# Side-chain swaps in a minibinder for a Halogranum Amphi-Trp protein

The target was the Amphi-Trp domain-containing protein from Halogranum.

Target sequence: MSKVTTLGELDVFDHVRVLLTDDTEIEGRATAIDYVPDERLRLELRPRHSGVRYELSAEHGGSRWSPVRVRRCDTEADAVEWESLGNVGGVSVRPDTSASV

Starting binder sequence: GKKFKGAEVELLPSKDGEKFYLFVNFAFEEGGKKRSEEFIFEYSKEELEEAEKKFEEFKKLVKEKDYEKLYKLVKELEKKYGAILPSEVDIPNN

The two are predicted to dock like this:
């Protein structure tokens, strides 16, 4: 299963660990998912107890997906700016086991 | 508008036990997109009984899947007392 499909088929509240191609590791809970197969992916991850948000995004260029790009911001900072971190290399998902209905 | 799909409610003590945090998370769809919204309310130790009553009330609404009513009550609570930011939470987690 491709990285894009794995990310696009997440549910809100799923916990995700992402290894970037430079070996940086990020993690967070999925808080927004906009996935249209063969067109686009946009995913927001939020680490627990933090104003930090990661945006993961990719586009389908007709024959293949672009790399999944990662940006970061801190929504609690005085000036909210998106910083590019690079591309996704690996993805690991743990479904949320909290008491949700 | 929001099409609610689920919600979660937690009540957790701070590291030092002097505060309690009521978390309410909503899952919804909007324009074909999956999204969430989180609200965090801080209670002092002296307010614990009030916090527990809200927690039980909100849990009942989650069990009944009455997310629209829960959201309305949570928004009213936010307007009346304010909510805190995620970075202000001090919880044991390791």

All structures and outcomes described here were computed with a structural model and remain unverified by experiment.

## 1. F23L/K33Q

The starting design was the first template. Its F23, on the second strand, lay against target H49, and K33, on the third, against target D34. The mutant was a far poorer predicted binder and could not be reliably placed on the target. Losing either the ring or the positive charge may have been responsible.

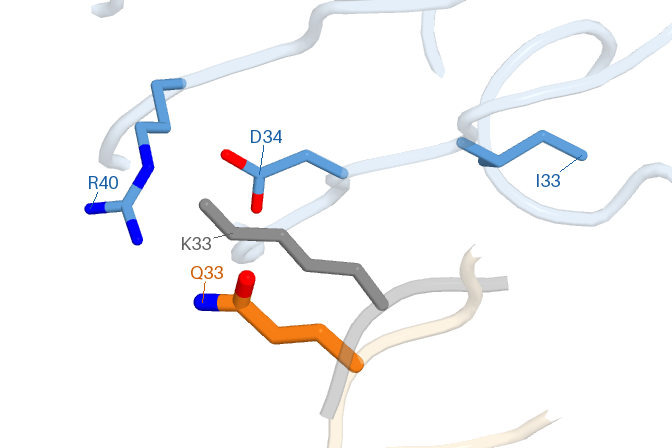
K33Q is shown near target I33, D34 and R40, with the old side chain gray, the new one orange and target residues blue. These views use one predicted model apiece and draw its polar contacts as dashes; only those that persist from model to model count as bonds in the text.

## 2. G6A

Binder G6, on the first strand, had no persistent target contact. Alanine was predicted to be highly damaging. No dependable complex emerged, and the original contacts offered no explanation.

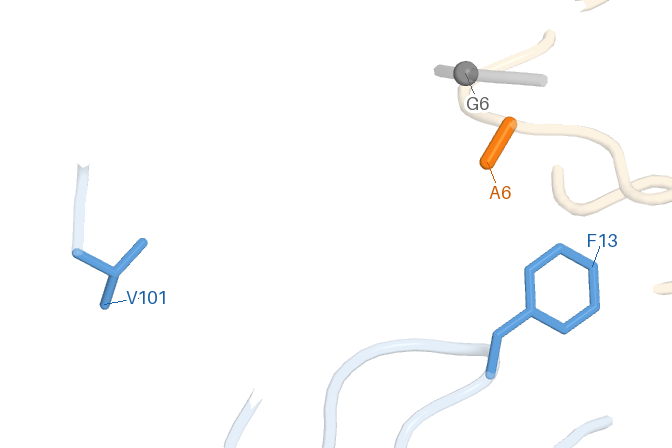
G6A is shown with target F13 and V101.

## 3. G6Q/L85M

The contact-free G6 was swapped together with L85, a loop residue resting on target E76. The mutant roughly matched the template in silico and was not retained. Q6 reached target F13, while M85 preserved the E76 contact. Since glutamine was accommodated here, simple crowding seemed an unlikely explanation for G6A.

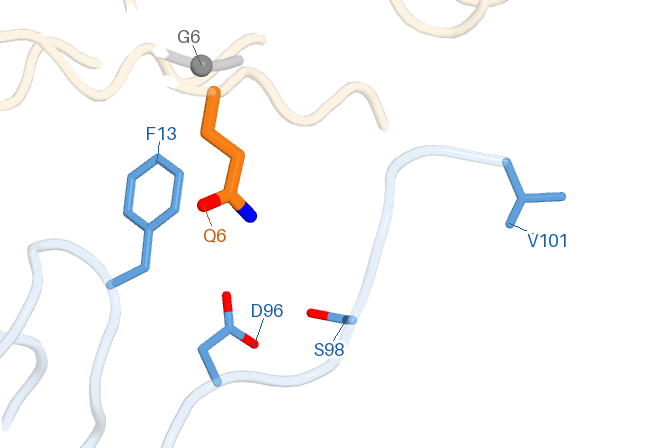
G6Q is shown with target F13, D96, S98 and V101.

## 4. E8V/P86R

On the first strand, binder E8 touched target F13 and formed a salt bridge with R29, despite the like-charged D96 nearby. The loop residue P86 sat against target H49 and S50. The pair was expected to reduce affinity sharply, and the binding position became uncertain. Loss of the salt bridge or of proline's rigidity could have contributed.

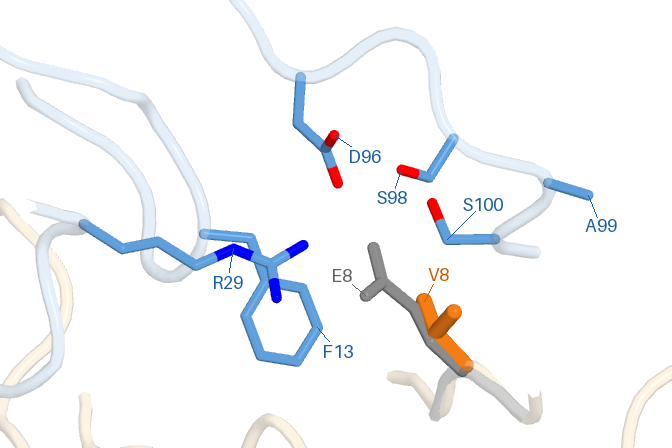
E8V is overlaid on the template's pose, near target F13, R29 and D96.

## 5. E38W

Binder E38, on the third strand, formed a salt bridge with target R46. The mutant underperformed badly in silico, yielding no convincing complex. A bulky, neutral indole was probably a poor substitute for a carboxylate beside arginine.

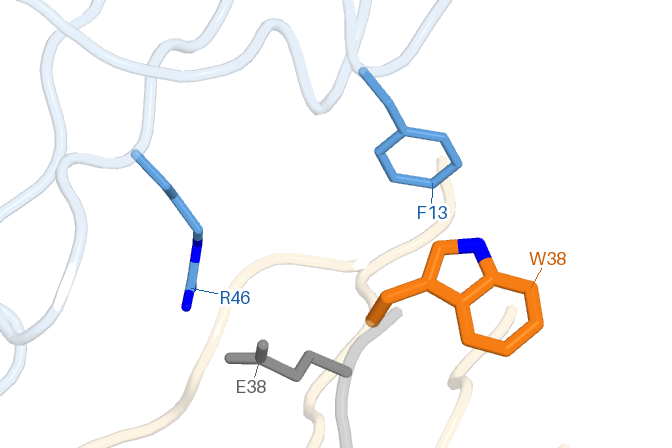
E38W is shown with target F13 and R46.

## 6. N25L/V62A

Binder N25, on the second strand, leaned on target F13, whereas V62, in the first helix, had no stable target contact. This mutant was far inferior by the score and lacked a reliable placement. Leucine may have fitted the interface poorly, or alanine may have loosened the binder's own packing.

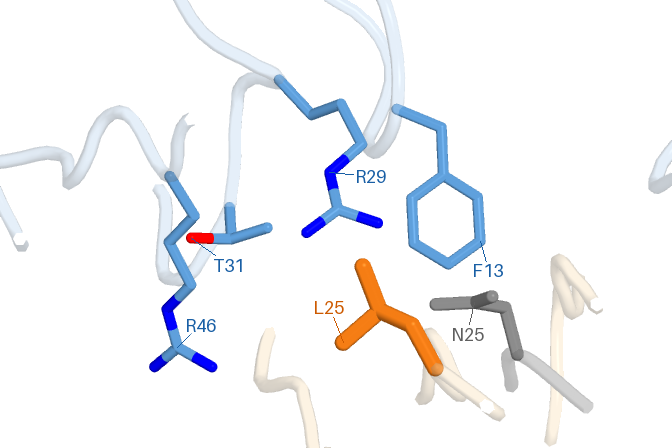
N25L is shown with target F13, R29, T31 and R46.

## 7. E88Q/I91V

Both swaps fell in the binder's C-terminal loop, where E88 had no lasting target contact and I91 touched target H49. The mutant outperformed the template in silico and replaced it. Q88 still made no regular contact, and V91 only grazed H49. Removing a negative charge might have helped against this acidic target, but the contacts explained little and neither swap was tested alone.

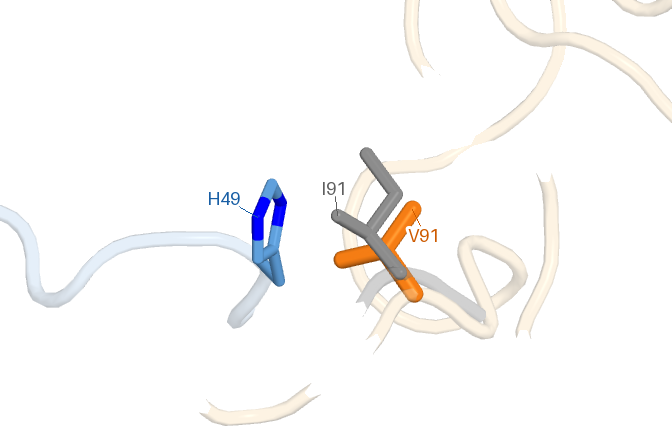
I91V is shown beside target H49.

## 8. E8A

This swap revisited binder E8, which touched target F13, paired with R29 and lay near D96. The result was a poorer predicted binder. A8 maintained no target contact, suggesting that glutamate's packing and salt bridge outweighed any repulsion from D96, consistent with E8V/P86R.

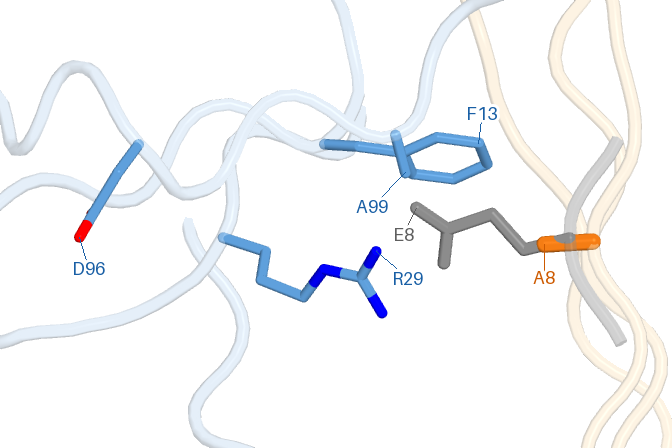
E8A is shown with target F13, R29, D96 and A99.

## 9. K63Q/P86E

Binder K63, in the first helix, had no persistent target contact, while P86 rested on target H49 and S50. Together the swaps were predicted to be severely damaging, leaving the complex poorly defined. P86E was the likelier cause, since it removed a backbone constraint and introduced an acid near target E76, although it was not isolated.

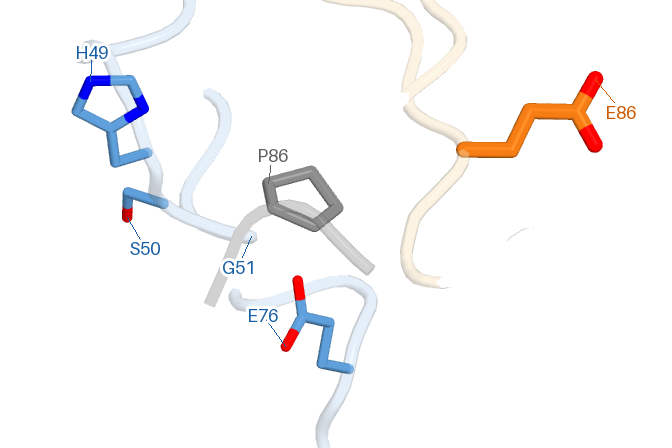
P86E is overlaid on the template's pose, near target H49, S50, G51 and E76.

## 10. F23Y/A27V

On the binder's second strand, F23 met target H49, and A27 nestled against target V12 and F13. The mutant fell far below the template by the score, with no trustworthy binding position. Both swaps added bulk at existing contacts, so either might have caused crowding.

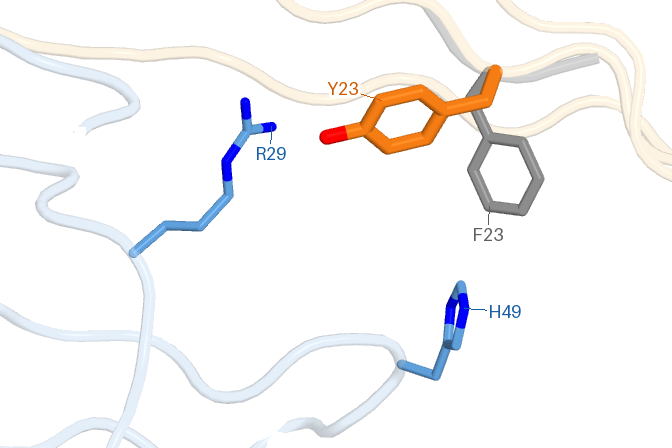
F23Y is overlaid on the template's pose, near target R29 and H49.

## 11. R35A/S87G

Binder R35, on the third strand, brushed target V12, T31 and A32. In the loop, S87 hydrogen-bonded to target E76 through both backbone and side chain. The pair was expected to enhance affinity, and the mutant became the template. A35 kept the light contacts and G87 the backbone bond, so neither original side chain appeared essential. Glycine may have eased the loop's conformation, but the gain could not be assigned to either swap.

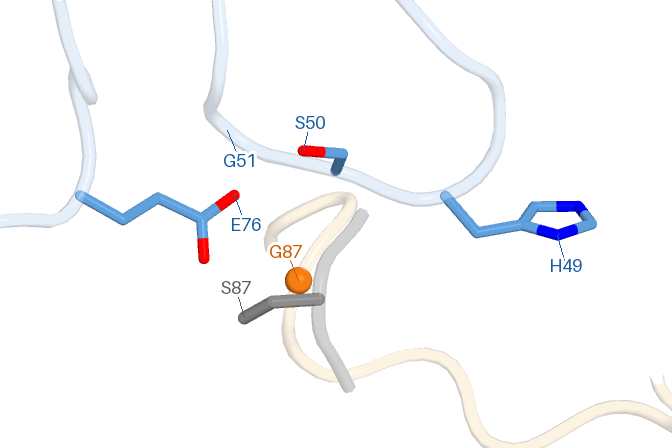
S87G is shown with target H49, S50, G51 and E76.

## 12. F26H/A27L

Binder F26 only skimmed target F13, while its neighbor A27 sat against target V12 and F13. A much poorer predicted binder resulted, with no settled placement. Leucine plausibly overfilled the space at position 27, though the more polar histidine could also have disturbed the fold.

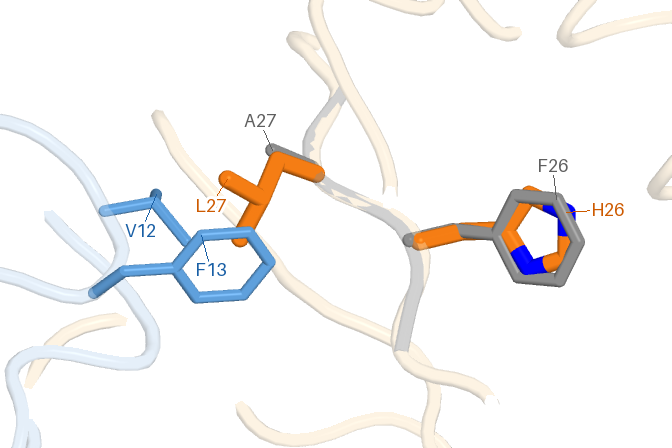
A27L and F26H are overlaid on the template's pose, near target V12 and F13.

## 13. E10K/L85A

Binder E10, on the first strand, formed a salt bridge with target R48, and L85 lay against target E76. The mutant was greatly inferior by the score. K10 faced the like charges of target R29 and R48, and A85 lost contact with E76. Binder F23 also parted from target H49, and P86 from H49 and S50. Repulsion and reduced packing may together have dislodged this side of the interface.

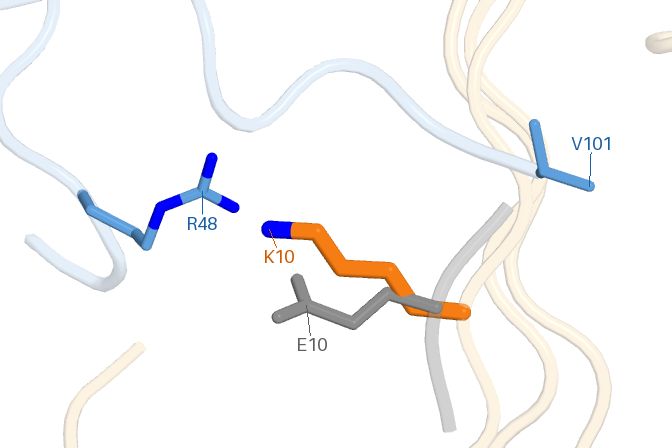
E10K is shown with target R48 and V101.

## 14. K34E/P86S

Binder K34, on the third strand, formed a salt bridge with target D11 and a hydrogen bond to the L10 backbone. It also lay against target I33, sharing a backbone hydrogen bond with it. Binder P86 touched target H49 and S50. The swaps were expected to reduce affinity greatly, and no credible complex was obtained. Charge reversal beside D11 was a plausible cause, as was losing the proline.

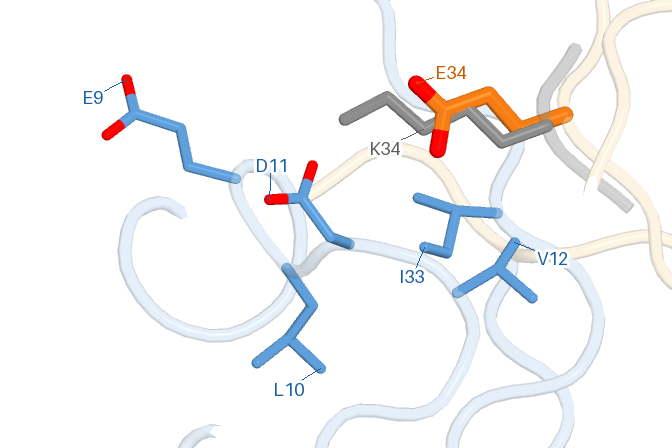
K34E is overlaid on the template's pose, near target L10, D11 and I33.

## 15. N25D

Binder N25 rested on target F13. Although similar in shape, aspartate was predicted to be strongly damaging. D25 still touched F13, and binder S36 gained packing against target T31, so the contacts did not explain the decline. Partly burying a charge may have been costly; considered with N25L/V62A, this hinted at a preference for a neutral, polar side chain.

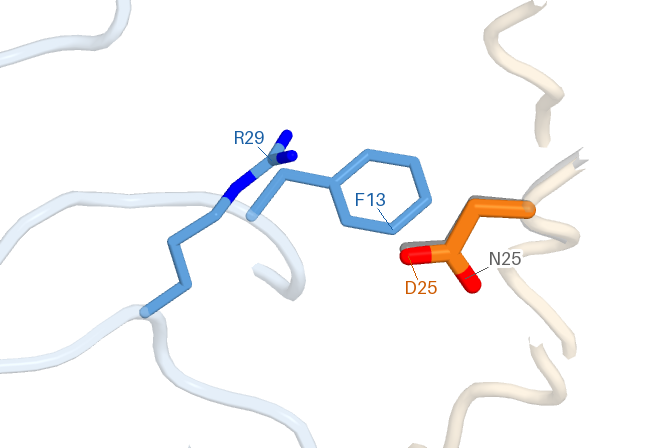
N25D is shown with target F13 and R29.

## 16. A27V

Binder A27, which contacted target V12 and F13, was now swapped alone. The mutant underperformed heavily in silico and could not be placed with confidence. The site apparently had little room beyond a methyl group. Crowding here could account for both earlier mutants that enlarged A27, leaving the effects of F23Y and F26H unresolved.

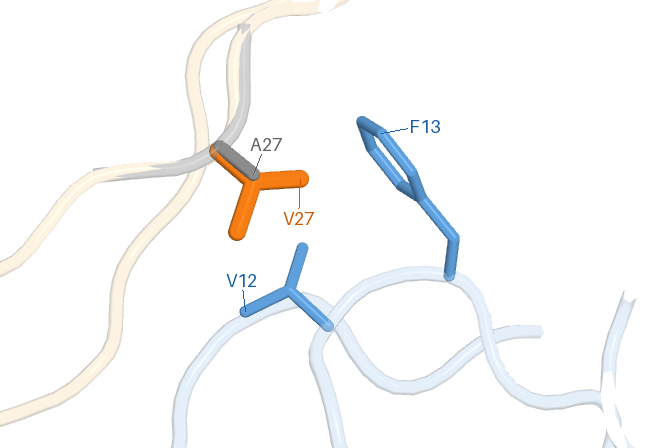
A27V is overlaid on the template's pose, near target V12 and F13.

## 17. K59V

Binder K59, in the first helix, had no regular target contact. Valine was predicted to be tolerated without clear benefit, and the template was unchanged. V59 touched target V101, but this terminal residue was probably too mobile to offer much support.

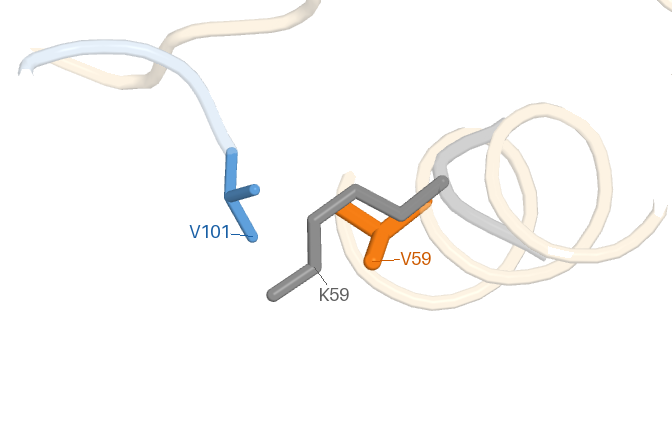
K59V is shown beside target V101.

## 18. K33I

In the template, binder K33 both lay against target D34 and formed a salt bridge with it. The swap was predicted to be advantageous and was retained. Binder I33 kept the packing without the charge pair. Isoleucine favors β-strands and may have steadied the third strand, which paired with the target. The dispensable charge also cast suspicion on F23L in the first mutant.

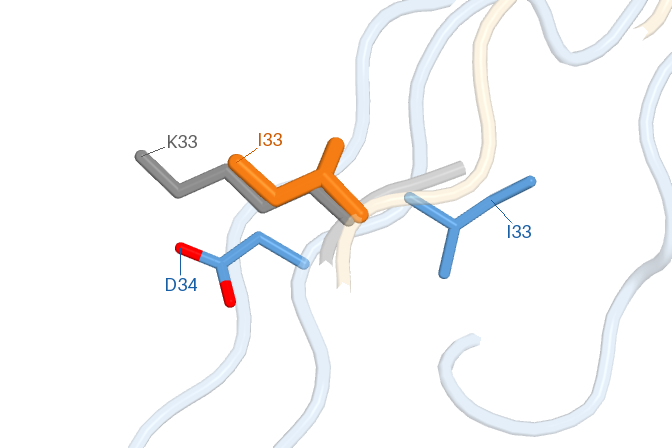
Binder K33I is shown with target I33 and D34.

## The resulting design and the target's preferences

The best design carried K33I/R35A/S87G/E88Q/I91V. It was far superior to the starting design by the score, and its interface was predicted with confidence.

Final binder sequence: GKKFKGAEVELLPSKDGEKFYLFVNFAFEEGGIKASEEFIFEYSKEELEEAEKKFEEFKKLVKEKDYEKLYKLVKELEKKYGAILPGQVDVPNN

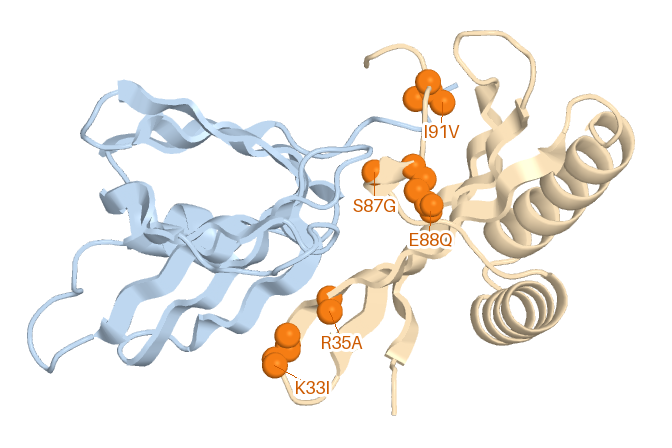
The final complex is shown with the target pale blue, the binder pale orange and side chains that differ from the start as orange spheres.

The predictions favored a binder strand joined through the backbones of K34 and S36 to target I33 and T31, with isoleucine preferred over lysine at binder position 33. They also favored complementary charges: binder E8 opposite target R29, E10 opposite R48 and K34 opposite D11, though only E8 was tested alone. Binder E38 was better left than swapped for tryptophan, although its salt bridge with target R46 was absent from the final model.

Around target V12 and F13, the preferred binder residues were a small A27 and a neutral N25. Target H49 was covered by the nonpolar binder residues F23, P86, V89 and V91, while target E76 received packing from L85 and a backbone hydrogen bond from G87. The predictions argued against added bulk at binder position 27, an acid at 25, alanine at 6 or 8 and, on evidence from paired swaps only, reversing the interface charges or replacing F23 or P86.